Designing a minibinder for a PilT domain protein

The binder covers a mostly helical surface of its target, a PilT protein domain protein from Pyrodictiaceae. Arginines crowd this surface, with leucines and aromatic side chains among them.

Target: MIVLDTSVYVDALIRFDAERSRRSLRVIDVVSRRNLPVYAPMLLVVELSGVLARYRPERAASHVAEITRFVNLVGYDTLHEEAVEVALRTGCRAADAFFIACARVTGSILATCDRIQAVNARRAGVEAYYLLDDGEYRRLTARLESV

Starting binder, 74 residues: DFMKRVLRFFRDFIRRNFPDLKNIEDLLAVLDEADPDFQFLDLLDLAQGRDPEEAERRGSRYLREILARARRRQ

The predicted pose of the binder on its target:
């Protein structure tokens, strides 16, 4: 099982950097091909909506809906207490706390393009991978392929 | 699921058109060189409001056009 941070979806969809985009798409492709369950907090919907509204104001809602059909969304009520515990433990910002809490509740690994989030996730006891570090990216893809 | 169909299309497209490429990352590197403005979001735009078969057809045509330009540069 895996949680993909908002940054993975954003880098996959919008080519801010070619290497980041390719790595994020590769991870999503492996997850899809292996049919691995993908989880995320409901907050993902809000974050994707904000980003996509800036790039595709008329199409954003439809795109968000299509992307989130790929994902098992975990509700705020389910994550609240765990997210508070993560925030107290790490001092991370609220968005990161929800993604890390989602990984803890579902027993998932976390993939992210945000280095600070990866560090805080590990401090909270989550197996996390920062995609822009070559070693971590290679270990993640190998782990996902091995089932 | 639309995302799974698009990703499966990428994998099949590699097998048919770039037998030397091993995975989607390699294909994306070719697409990036062929069209520096390429974004996966553009495929979602082409698919929006269409049935899955038409969306796949449009995405196919778009990718083939990009890749044809890349082949001419070789």
């Amino acid at each position: 099982m895996i949680v993909l941070d908002t940054s993975v979806y954003v880098d996959a969809l919008i080519r801010f950097d070619a290497e980041r985009s390719r790595r994020s798409l590769r991870v999503i492709d492996v997850v899809s091909r292996r049919n691995l369950p993908v989880y995320a907090p409901m907050l993902l919907v809000v974050e994707l909506s904000g980003v996509l509204a800036r790039y595709r104001p008329e199409r954003a809602a439809s795109h968000v809906a299509e992307i989130t059909r790929f994902v098992n969304l975990v509700g705020y009520d389910t994550l609240h207490e765990e997210a508070v515990e993560v925030a107290l433990r790490t001092g991370c910002r609220a968005a990161d706390a929800f993604f890390i809490a989602c990984a803890r509740v579902t027993g998932s690994i976390l993939a992210t393009c945000d280095r600070i989030q990866a560090v805080n996730a590990r401090r909270a006891g989550v197996e996390a991978y920062y995609l822009l570090d070559d070693g971590e990216y290679r270990r993640l893809t190998a782990r996902l392929e091995s089932v | 699921d639309f995302m799974k169909r698009v990703l499966r299309f990428f994998r099949d497209f590699i097998r048919r058109n770039f037998p030397d490429l091993k995975n989607i990352e390699d294909l994306l590197a070719v697409l990036d060189e062929a069209d520096p403005d390429f974004q996966f979001l553009d495929l979602l735009d082409l698919a929006q409001g269409r049935d899955p078969e038409e969306a796949e057809r449009r995405g196919s045509r778009y990718l083939r056009e990009i890749l044809a330009r890349a082949r001419r540069r070789q």

All structures and binding effects here are computed, and none has been tested experimentally. Each round mutates the reference, the best binder so far.

Round 1. Problem: What do A29E in helix 2 and D45E in helix 3 do? Solution: Predicted binding is stronger, and both mutations enter the reference. Binder Glu29 rests against target Arg22, as alanine did. Binder Glu45 keeps the salt bridges to target Arg56 and Arg59 and the hydrogen bond to His63, and now packs against that histidine, perhaps through its longer reach. Binder Gln39 also gains a hydrogen bond to target Tyr55. Neither mutation can be credited alone.

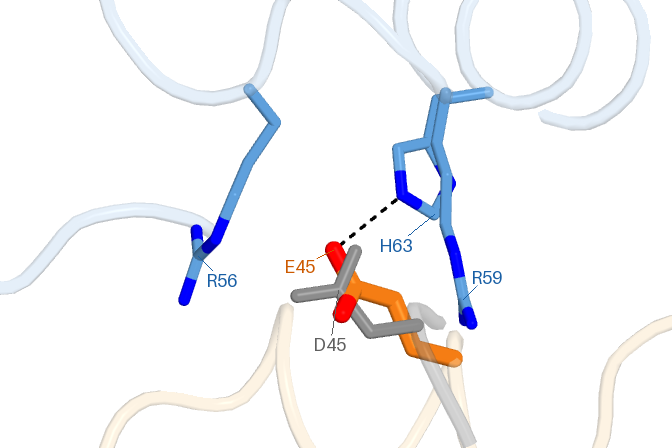
D45E beside target Arg56, Arg59 and His63, with the old side chain gray, the new one orange and target residues blue. The close-ups each come from a single predicted structure, whose polar contacts are dashed; a bond that most other predictions lack is treated as absent in the text.

Round 2. Problem: How does I24V in helix 2 fare? Solution: It is predicted to impair binding greatly. Binder Ile24 lies against target Arg26 and Asp29, whereas the valine variant has no reliable modeled pose. Isoleucine's extra carbon may be needed to fill this space.

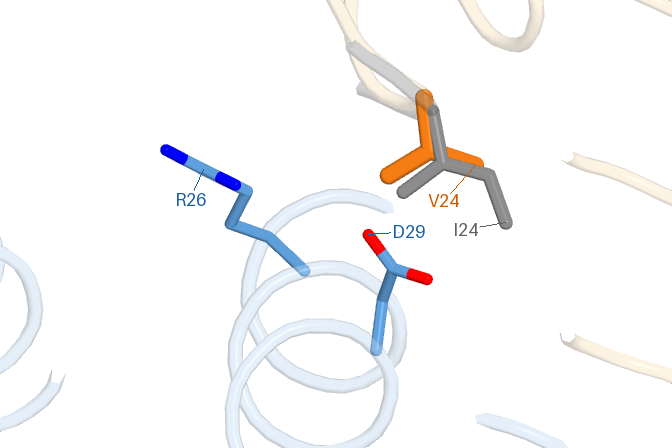
I24V with target Arg26 and Asp29.

Round 3. Problem: What follows from L7A and F10P in helix 1? Solution: Predicted binding is much weaker. Binder Leu7 packs against target Ile28 and Asp29, while Phe10 has no lasting target contact. The variant cannot be placed confidently; alanine may leave a gap, and proline may disrupt the helix.

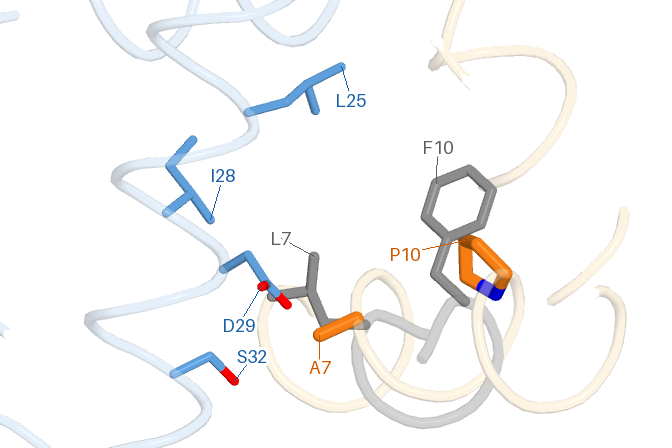
L7A and F10P near target Leu25, Ile28, Asp29 and Ser32.

Round 4. Problem: What about the loop mutations Q39D and Q48E? Solution: Together they are predicted to impair binding severely. Binder Gln39 hydrogen-bonds to target Tyr55, and Gln48 to target Ser62. Both become acids, unable to donate side-chain hydrogen bonds, and no dependable pose emerges.

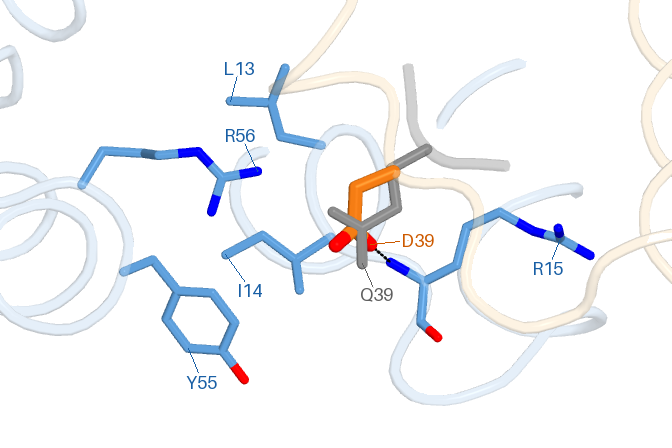
Q39D near target Arg15, Tyr55 and Arg56.

Round 5. Problem: How do N23Q and I24Q, at the entry to helix 2, compare? Solution: Predicted binding is far weaker. Binder Asn23 and Ile24 both lean on target Arg26, and the variant's placement is uncertain. Glutamine may be a poor substitute for isoleucine's branched hydrocarbon, though either mutation could be responsible.

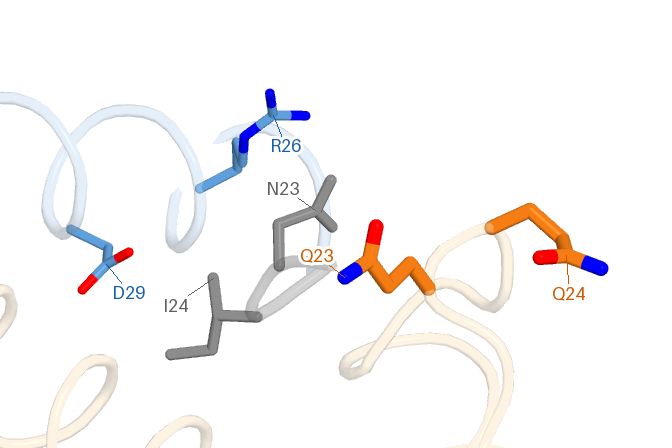
I24Q and N23Q, laid onto the earlier design's pose, with target Arg26 and Asp29.

Round 6. Problem: What happens with M3L and R15K in helix 1? Solution: The pair is predicted to improve binding and joins the reference. Binder Leu3 packs against target Phe70 as methionine did, a suitable hydrophobic pairing, and binder position 15 still has no stable target contact. Binder Lys4 now reaches Phe70 too, and Gln39 hydrogen-bonds to the backbone of target Arg15. Which mutation helps is unresolved.

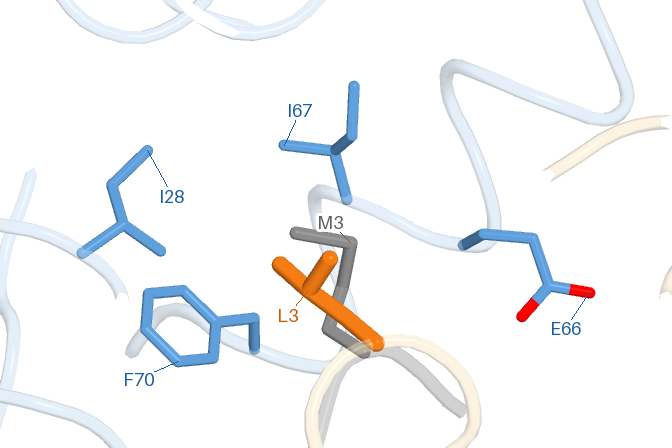
M3L among target Ile28, Glu66, Ile67 and Phe70.

Round 7. Problem: What do F2K in helix 1 and F40W in helix 3 bring? Solution: They bring much weaker predicted binding. Binder Phe2 rests on target Glu66, and Phe40 on target Leu25. With no trustworthy pose for the variant, a poor fit for lysine or crowding by tryptophan is only a guess.

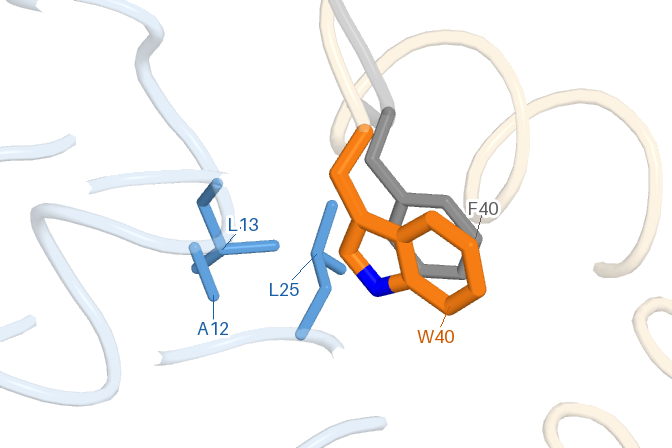
F40W beside target Ala12, Leu13 and Leu25.

Round 8. Problem: How does helix 3 respond to L41F and D42A? Solution: Predicted binding is sharply weaker, with no convincing pose. Binder Leu41 nestles among target Leu13, Tyr55, Arg56 and His63, where phenylalanine may be too bulky. Alanine cannot replace binder Asp42's salt bridge to Arg56.

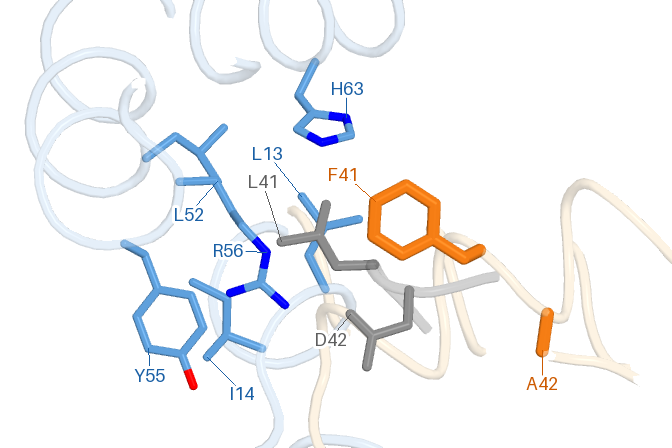
L41F and D42A, laid onto the earlier design's pose, near target Leu13, Tyr55, Arg56 and His63.

Round 9. Problem: What if I24V comes with Q48S? Solution: The combination is predicted to impair binding greatly. Binder Val24 keeps target Asp29 but loses Arg26. The short Ser48 only grazes target Arg59, where glutamine hydrogen-bonded to Arg59 and Ser62, and binder Gln39 leaves target Tyr55. Since I24V was costly alone, serine's share is unknown.

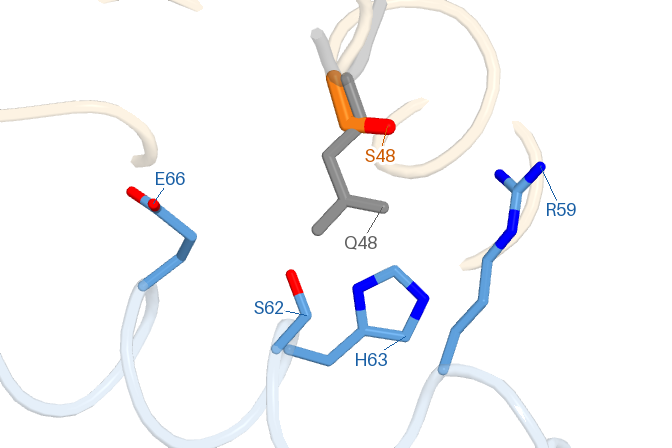
Q48S with target Arg59, Ser62, His63 and Glu66.

Round 10. Problem: What is the effect of F2Y and E45V? Solution: Predicted binding is far weaker, and the pose is uncertain. Tyrosine adds a hydroxyl to the binder ring beside target Glu66. Valine cannot supply binder Glu45's salt bridge to target Arg56 or its hydrogen bond to His63, a plausible cause.

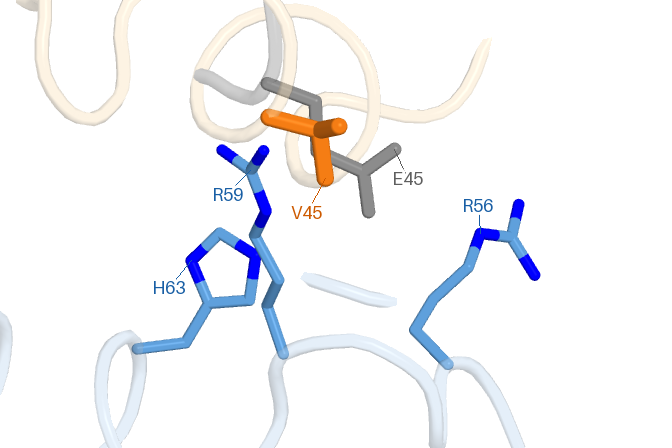
E45V facing target Arg56, Arg59 and His63.

Round 11. Problem: How do K4H in helix 1 and N23E in the following loop fare? Solution: Much weaker binding is predicted, without a reliable pose. Binder Lys4 hydrogen-bonds to target Asn35 and lies along Phe70, a span histidine may not cover. Binder Glu23 offers a charge opposite to neighboring target Arg26, but that does not rescue the pair.

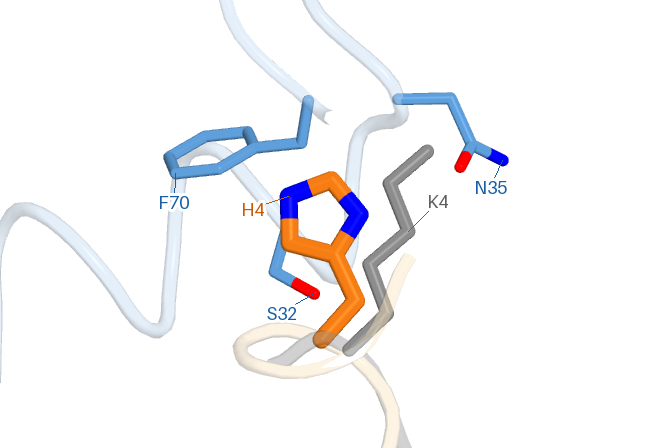
K4H near target Ser32, Asn35 and Phe70.

Round 12. Problem: What does N23H do alone? Solution: It is predicted to impair binding markedly. Binder His23 keeps asparagine's packing against target Arg26 and even adds a hydrogen bond, so the local contacts do not explain the result. Farther away, binder Gln39 loses target Tyr55.

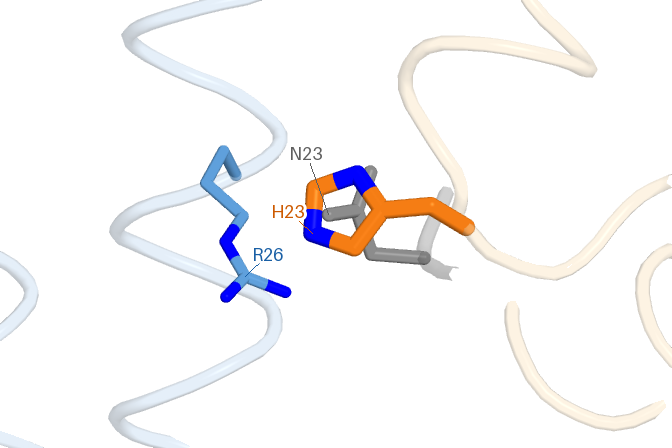
N23H beside target Arg26.

Round 13. Problem: What comes of D32M in helix 2? Solution: Predicted binding is stronger, and the mutation is carried forward. Binder Asp32 formed salt bridges with target Arg15 and Arg22. Methionine gives these up but still packs against both, reaches target Ala18, and hydrogen-bonds to Arg15 through its own backbone. Covering the arginines' hydrocarbon stems may be worth more here than pairing with their exposed charges.

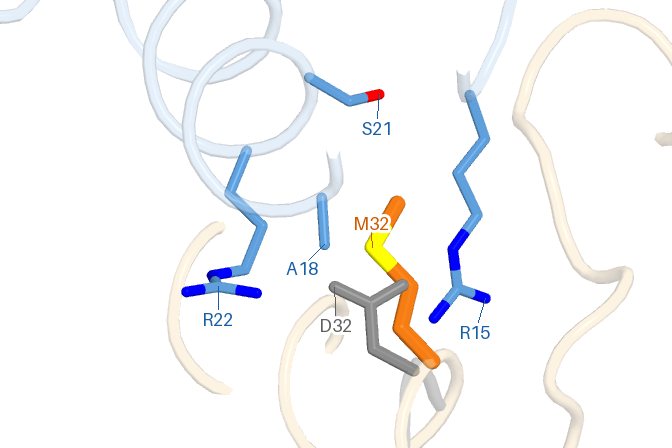
D32M among target Arg15, Ala18, Ser21 and Arg22.

Round 14. Problem: How do Q39D and Q48E fare in this new reference? Solution: Predicted binding is again far weaker, with no dependable pose. In the reference, binder Gln39 hydrogen-bonds to target Tyr55 and the Arg15 backbone, and Gln48 to target Arg59, Ser62, His63 and Glu66. Acids may upset these networks, and Glu48 could repel Glu66.

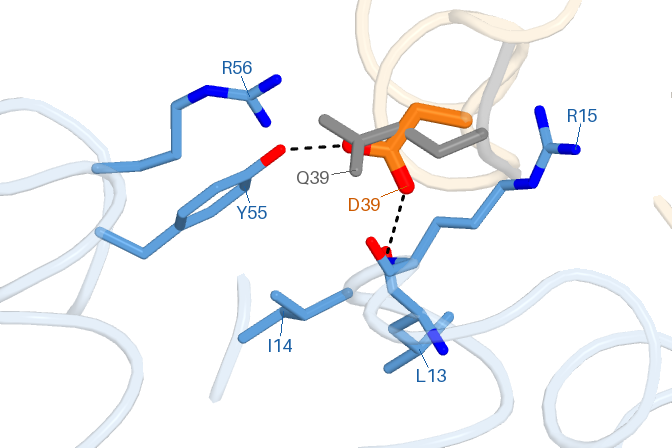
Q39D with target Arg15, Tyr55 and Arg56.

Round 15. Problem: What if Q39D is paired with L44M in helix 3? Solution: This pair is predicted to impair binding severely. Binder Leu44 only brushes target Leu13, so the well-connected Gln39 seems the greater loss, though the variant cannot be placed confidently.

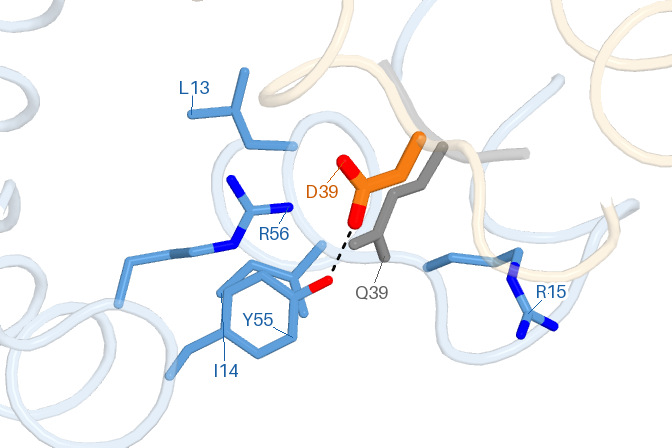
Q39D near target Leu13, Arg15 and Tyr55.

Round 16. Problem: What do the loop mutation D37S and helix 3's E45A do? Solution: They leave predicted binding much weaker and the pose unsettled. Binder Asp37 has only marginal contact with target Arg15. Alanine at 45, like valine, removes the acid that engages target Arg56 and His63, making it the likelier cause.

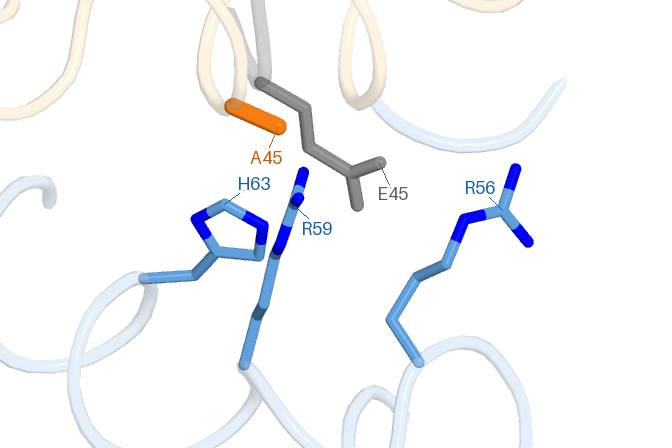
E45A facing target Arg56, Arg59 and His63.

Round 17. Problem: How does I24V combine with F40L? Solution: Far weaker binding is predicted, with no convincing pose. Binder Ile24 and Phe40 both pack against target Leu25 in the reference, and both shrink. The earlier cost of I24V alone prevents a separate verdict on leucine.

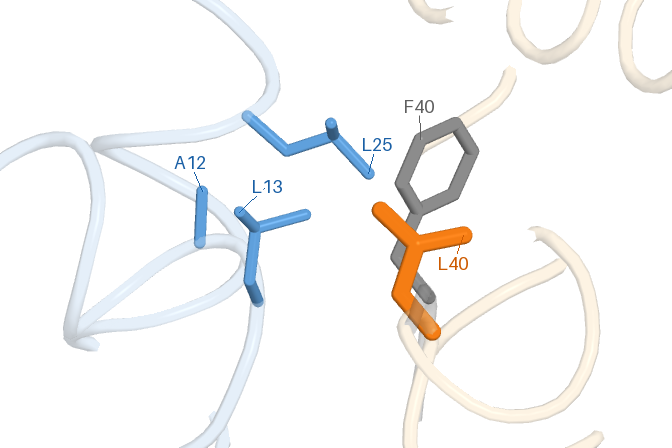
F40L beside target Ala12, Leu13 and Leu25.

Round 18. Problem: What does Q39D do by itself? Solution: It is predicted to impair binding greatly, and no reliable pose is found. Aspartate is shorter than glutamine and lacks its amide donor, so it probably cannot link target Tyr55 with the Arg15 backbone. This mutation could account for the losses of its earlier pairings.

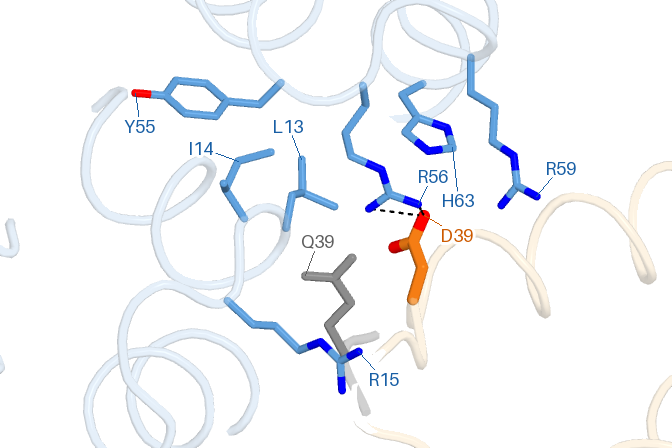
Q39D amid target Arg15, Tyr55, Arg56 and Arg59.

Round 19. Problem: What about A70G in helix 4? Solution: Predicted binding is essentially unchanged, and the reference stays. Neither alanine nor glycine holds a contact with the target. Binder Gln48 lets go of target Glu66 without evident cost.

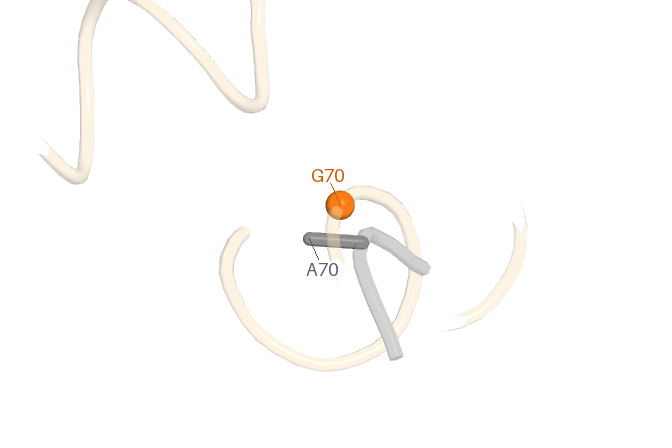
A70G, with no target residue close enough to draw.

The best design overall comes from round 13 and carries M3L, R15K, A29E, D32M and D45E. Its modeled interface is confident, and its predicted binding is much stronger than the starting binder's.

Final binder: DFLKRVLRFFRDFIKRNFPDLKNIEDLLEVLMEADPDFQFLDLLELAQGRDPEEAERRGSRYLREILARARRRQ

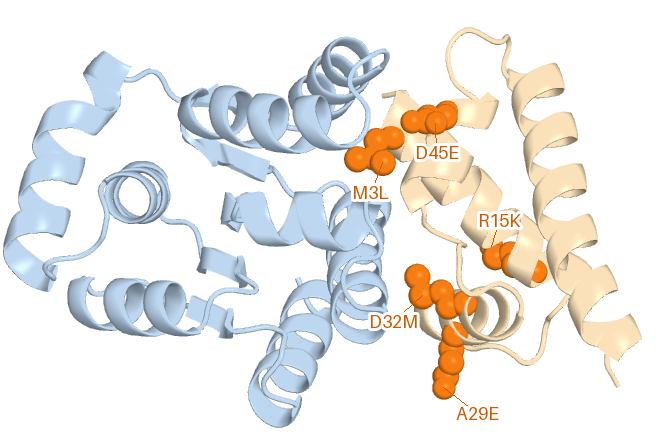
The final complex, with the target pale blue, the binder pale orange and side chains that differ from the start as orange spheres.

For this target, the predictions most clearly favor binder Ile24 against target Leu25, Arg26 and Asp29, a small Asn23 beside it, methionine at 32 across target Arg15, Ala18 and Arg22, and a neutral Gln39 linking Arg15 with Tyr55. Evidence from paired mutations also supports acids at binder 42 and 45 near target Arg56, Gln48 near Ser62, Lys4 toward Asn35, and hydrophobic side chains at binder 2, 3, 7, 40 and 41. The predictions argue against shortening Ile24, enlarging Asn23 or stripping the charge from Glu45. They also discourage adding acids merely because the target is rich in arginine: at binder 32 and 39, uncharged side chains fare better than aspartate.